An aspartate sits in a loop of odorant binding protein 20 from Galerucini, offering a negative charge right beside a patch of helix-borne leucines. That mix of charged and greasy surface was the site for a series of nanobody mutants. Every structure and binding effect here was computed by a prediction model, and none was measured.

The target sequence: MFRELLIFVIFSTVSSNPLMEITDPKVKNLTETLHKVCVSKIGVQEASIEQGKKGIFDRDPKLMEYWTCVWTTSGLMDQKGNIDFELLHSLAPSKVADATTKLVGACHNKVAGEKVLTSLVLKMTQCIATTNSELFIIF

The starting nanobody: EVQLVESGGGLVQPGRSLTLSCAASGSSSINNVDGWYRQAPGKQRELVAAIILGAPAYADSVKGRFTISRDNAKNSIYLQMNSLRPEDTALYYCARKVVFATNWYYWGQGTQVTVSS

This is the structural model for those sequences.
Amino acid sequence: MFRELLIFVIFSTVSSNPLMEITDPKVKNLTETLHKVCVSKIGVQEASIEQGKKGIFDRDPKLMEYWTCVWTTSGLMDQKGNIDFELLHSLAPSKVADATTKLVGACHNKVAGEKVLTSLVLKMTQCIATTNSELFIIF
Amino acid sequence: EVQLVESGGGLVQPGRSLTLSCAASGSSSINNVDGWYRQAPGKQRELVAAIILGAPAYADSVKGRFTISRDNAKNSIYLQMNSLRPEDTALYYCARKVVFATNWYYWGQGTQVTVSS
């Protein structure tokens, strides 16, 4: 059985697909803290985040800013869009850490030319969600 | 700018323990990501442990043996290393990632840990 851990991402396609559950208490606490910090900083509406958990990314432009805030505040991504893959691997559930790191790396490589950080995050998130829905991680 | 100073390294026998300390200065409050990294001779630097908003993360090779902690009042980061093995031999660096800073990473000079019979 998968442990959905660390990964700040909730699996979805557009509309009604069920969300994967984060089960590690320490990852859940980190996710909740990142949520509070980034909602406060970005001013994204909670409803927009809930739609993002269902795979709906296009209704609120602040949602991309929210995800970018989560990635950067966690230390997983710097201001230039570089990813700390060792940190990512250590936060991912042990059973999927290698696969998650590979998927994120592959999607990151596809979008490395993006010069606007929020566009990079959006395109990387879309790539992750479409390539492997079970490893899709809402940050 | 942030300055980081490590201490507590040394030569120890396998199975023993060490506590590494890292005194940080120059950074105030803020959502820092603090960590310990190590570099063995001939190898690339690797993550050992990090704290993200109070949540610890560990490399697989040290889970269950090492514990990272932070004392916010002293602006200090610690690494308790138990059940040390020869493969833990490395130069250990403290690092701080300052979110939204122009200079993203700050590194200490390192403290040597040698685990040998």

Numbering runs sequentially along each chain, without an antibody scheme. In the starting model, the aspartate, target D84, formed a salt bridge with binder K97 and a hydrogen bond with binder Y37. The nanobody's CDR2 loop covered target L30, L34, L87 and L91, while CDR3 lay against the target loop around G75. Each mutant was built on, and compared with, the best design so far, called the baseline.

When V33I was modeled, the predicted complex was destabilized, and the mutation was dropped. The CDR1 valine had only grazed target T73, S74, G75 and L87. With isoleucine, the nanobody could not be placed reliably, so perhaps that spot lacked room for even one more carbon.

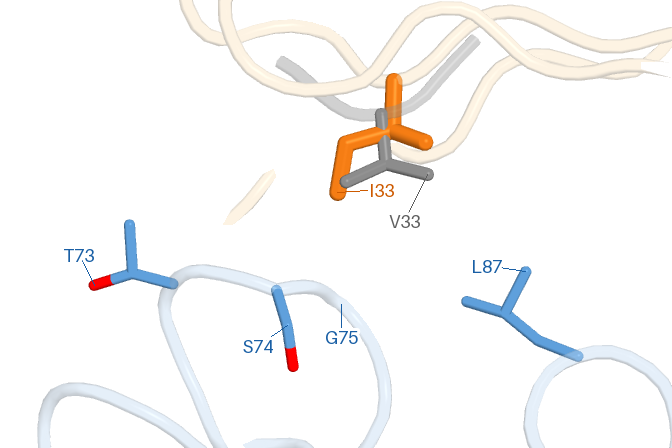
V33I, with the old side chain in gray, the new one in orange, and target T73, S74, G75 and L87 in blue. These views use one predicted model apiece and draw its polar contacts as dashes; the text follows the consensus of the predictions, so the two can differ.

Once A55V and A101E were in the sequence, predicted affinity was higher, and this mutant became the baseline. In CDR2, the larger valine kept alanine's contact with target L30 and also reached N29. In CDR3, the glutamate brushed target D78, where alanine had had no stable partner. Fuller packing is a plausible reason, but neither mutation was tested alone.

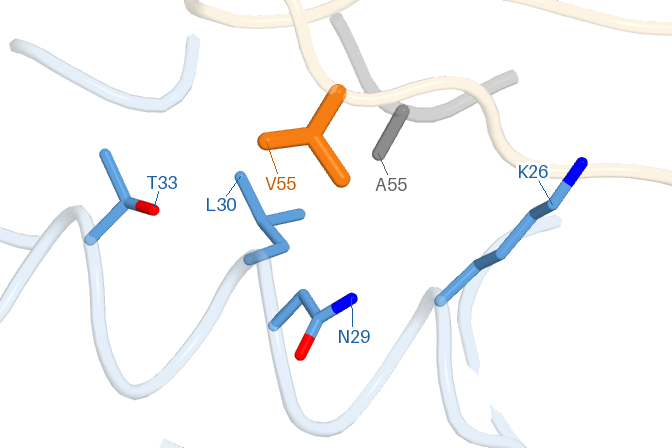
A55V beside target K26, N29, L30 and T33.

The computed effect of P56S on binding was about neutral, so proline stayed. Both side chains only skimmed target K26, suggesting that little depended on this CDR2 position. Binder L53 lost a contact with target T73 at no evident cost.

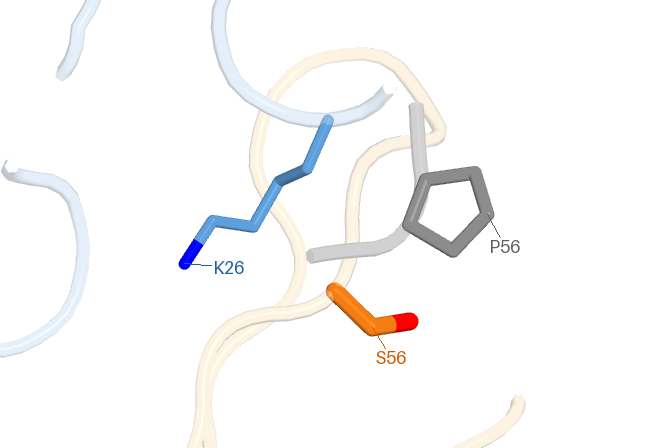
P56S beside target K26.

The K97S mutation seemed to hurt predicted binding badly and was discarded. This CDR3 lysine had both paired with target D84 and donated a hydrogen bond to the backbone of target G75. Serine is uncharged and probably too short for either job, and the model found no convincing binding arrangement.

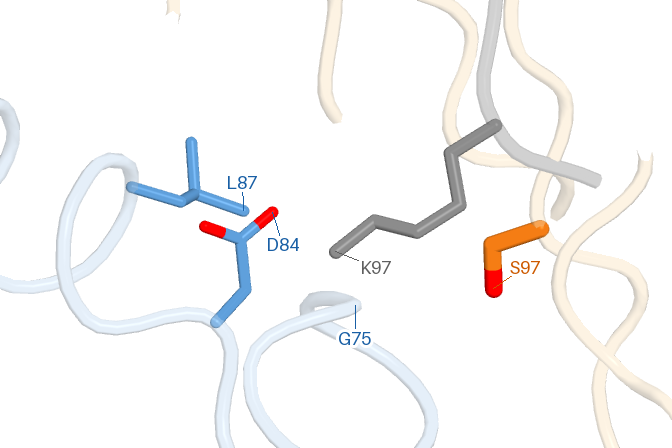
K97S with target G75, D84 and L87.

If W104E went ahead, the model predicted, the baseline would be outperformed, and so the mutation was kept. The CDR3 tryptophan had rested on target G75, M77 and D78 at the start, but by now it had no lasting contact, and glutamate made none either. The benefit may have been indirect: new hydrogen bonds joined binder K63 to target S94, and binder N103 to the backbone of target M77.

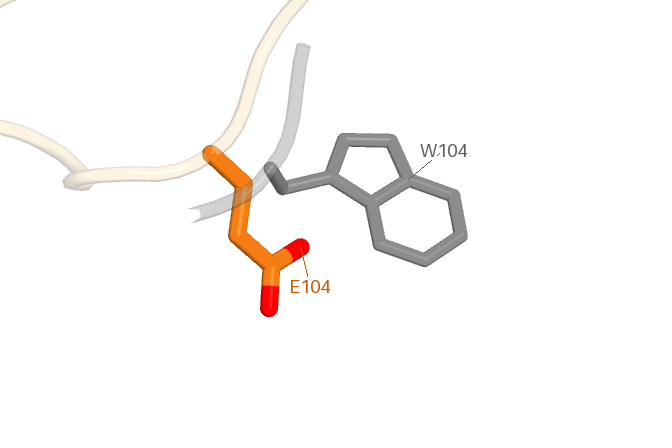
W104E, with no target residue close enough to draw.

Pairing I52Y with A59L sharply weakened predicted affinity, and neither CDR2 mutation was retained. Binder I52 had nestled among target L30, S74, L87 and L91, whereas A59 had no regular partner. The mutant could not be positioned with confidence. A bulky tyrosine crowding the leucine patch is the likelier cause, although the two effects were not separated.

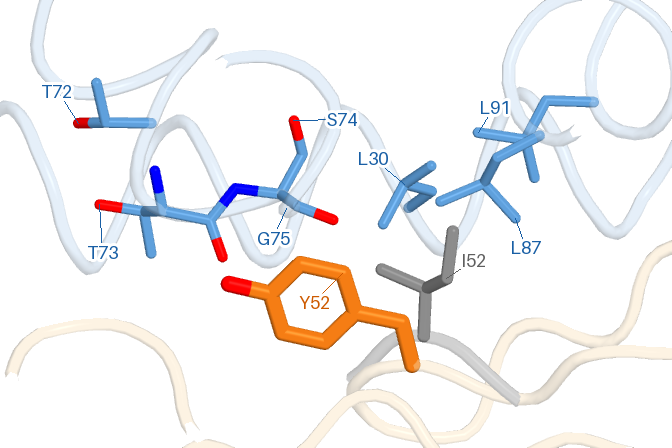
I52Y laid onto the earlier design's pose, near target L30, S74, L87 and L91.

Modeling Y105R gave a less stable predicted complex, so the baseline held. There, the CDR3 tyrosine hydrogen-bonded to target D84, and arginine replaced that bond with a salt bridge. Charge pairing sounds attractive, but binder K97 already served that aspartate, and a second cation may not have repaid the cost of shedding its water.

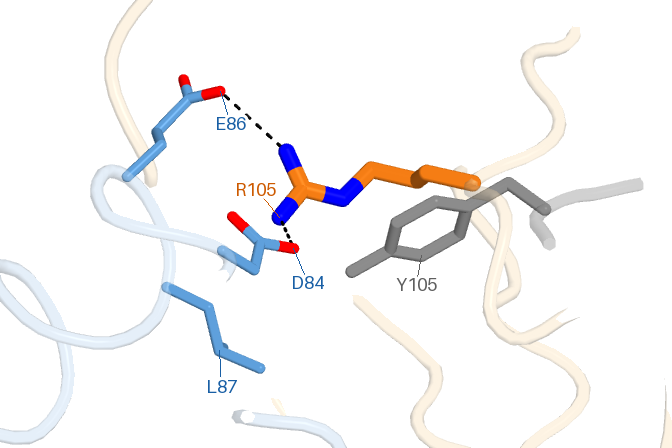
Y105R with target D84, E86 and L87.

With A57E in the sequence, expected affinity was essentially unchanged, and alanine stayed. It had packed against target S90 and L91, while glutamate kept only L91 and the nanobody shifted. Binder R45 gained a salt bridge to target E86, and binder K97 and F100 settled against target G75 and T72, respectively. Meanwhile, binder L47 let go of target E86, as did binder L53 of target L30. The gains and losses may have canceled.

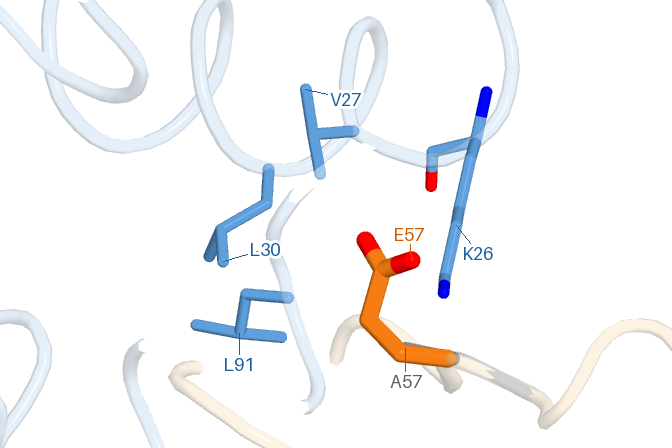
A57E with the old binder laid onto the new pose, near target K26, V27, L30 and L91.

Judged against the baseline, the effect of Y105K was a large reduction in predicted binding, and it was set aside. The hydroxyl that had bonded to target D84 was gone, and no trustworthy placement emerged. As with arginine, positive charge appeared to be a poor substitute for tyrosine.

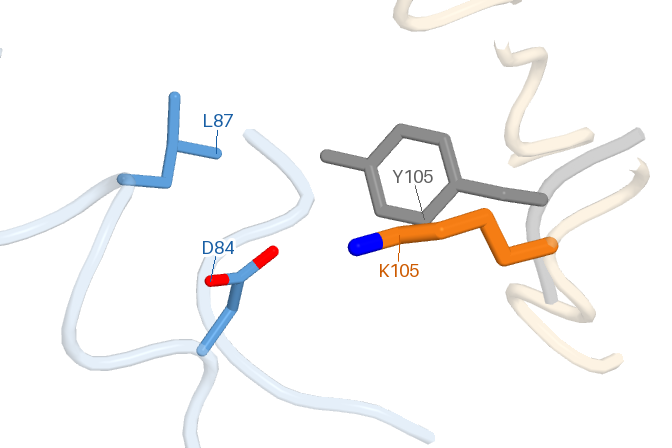
Y105K with target D84 and L87.

The A59R mutation seemed to do next to nothing for modeled binding and was not adopted. Where alanine had made no consistent contact, arginine formed a salt bridge with target E86, and binder K97 also gained packing against target G75. A salt bridge exposed to water often earns little, which may have been the case here.

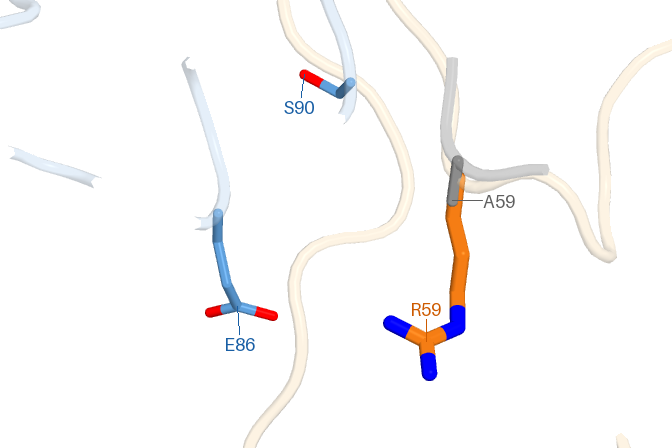
A59R with target E86 and S90.

If Y105F were made, the baseline was predicted to remain the better binder, so tyrosine stayed. Phenylalanine keeps the ring but lacks the hydroxyl, and the hydrogen bond to target D84 dwindled to a faint touch. Binder V55 also lost target N29. Together with the arginine and lysine mutants, this suggested that the position favored a neutral hydrogen bond donor on a rigid ring.

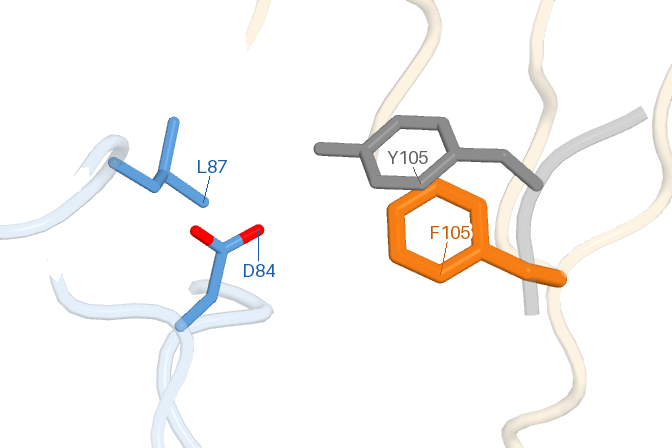
Y105F with target D84 and L87.

As for F100S, it improved predicted affinity and joined the baseline. The CDR3 phenylalanine had leaned on target T73, whereas serine just brushed Q79. Elsewhere, binder N31 gained a hydrogen bond to the backbone of target T73, and binder E101 packed against target Q79, their backbones hydrogen-bonding. Removing the ring may have let these neighbors settle closer.

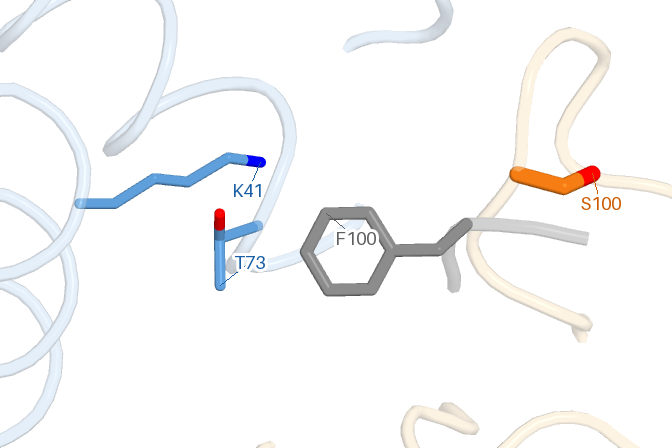
F100S with target K41 and T73.

When K97Y and V99T were modeled together, the predicted complex was severely destabilized, and both were dropped. Binder K97 had held target D84 and G75, and V99 had lain against target T73 and G75. The mutant had no dependable pose. Losing the charge fits the K97S result, but the more polar threonine may have contributed too.

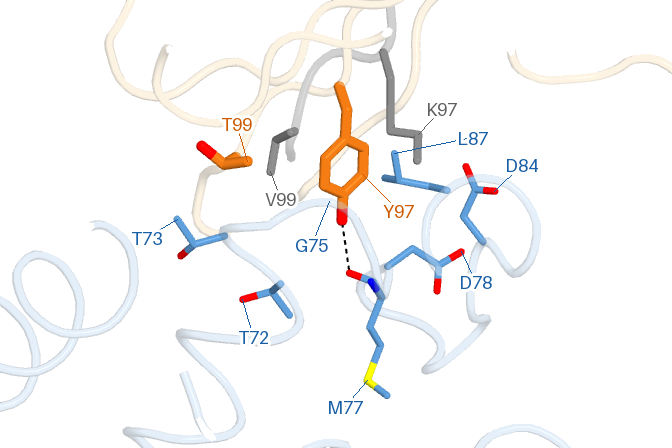
K97Y and V99T among target residues including T73, G75, D84 and L87.

Once A50R was in place, computed affinity was far lower, and the baseline stood. The small CDR2 alanine had lightly touched target L87, while arginine lay against L91. Binder L47 lost its packing on target E86 and L87, and binder N31 lost its bond to target T73, although binder R45 gained a salt bridge to E86. A long, charged side chain probably disrupted the fit over the leucines.

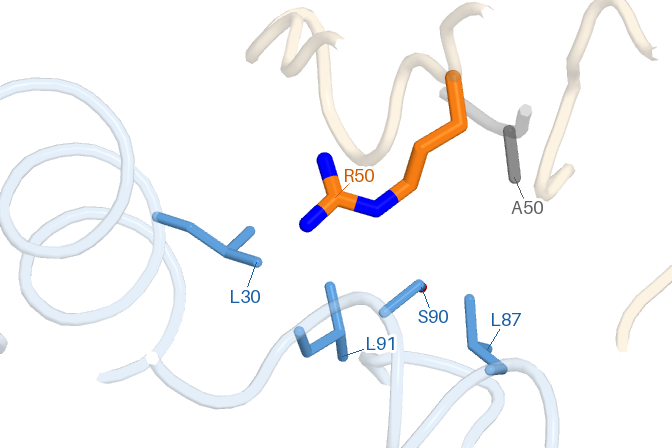
A50R with target L30, L87, S90 and L91.

The predicted effect of K97T was a steep drop in binding, so lysine remained. Threonine, like serine, lacks the charge and reach with which lysine had engaged target D84 and the G75 backbone. That likely explains why the model again could not settle on a complex.

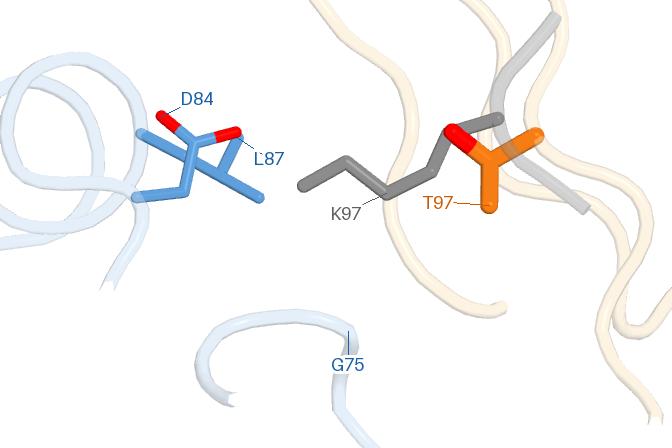
K97T laid onto the earlier design's pose, with target G75, D84 and L87.

The best design overall carried A55V, F100S, A101E and W104E. It had a confidently modeled interface and was predicted to bind far better than the start.

Its sequence: EVQLVESGGGLVQPGRSLTLSCAASGSSSINNVDGWYRQAPGKQRELVAAIILGVPAYADSVKGRFTISRDNAKNSIYLQMNSLRPEDTALYYCARKVVSETNEYYWGQGTQVTVSS

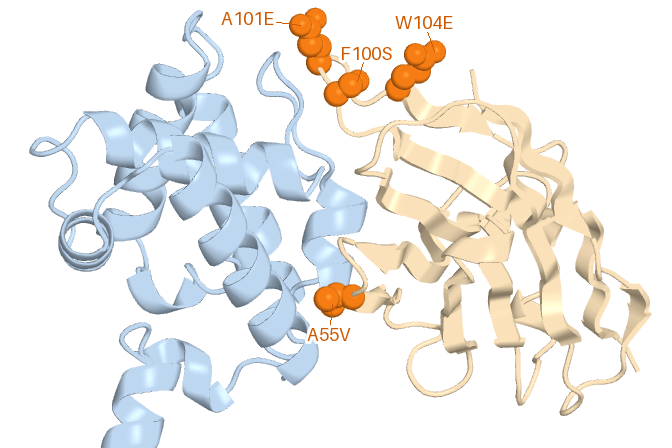
The final complex, with the target in pale blue, the binder in pale orange, and side chains that differ from the start as orange spheres.

For this target, the predictions favored a binder that meets D84 with lysine at position 97 and tyrosine at 105, since every mutant replacing either fared worse. Over the target's leucines, they favored compact hydrophobic side chains: binder V33, L47, I52 and L53, with a small alanine at 50. In CDR3, serine at 100 and glutamate at 104 beat large aromatics, apparently by letting other residues hydrogen-bond to the target's backbone. Valine at 55 and glutamate at 101 were favored as a pair, while the mutations at 56 and 57, and arginine at 59, made little difference. The predictions argued against adding bulk at 33, 50 and probably 52, and against counting on a new salt bridge to strengthen binding.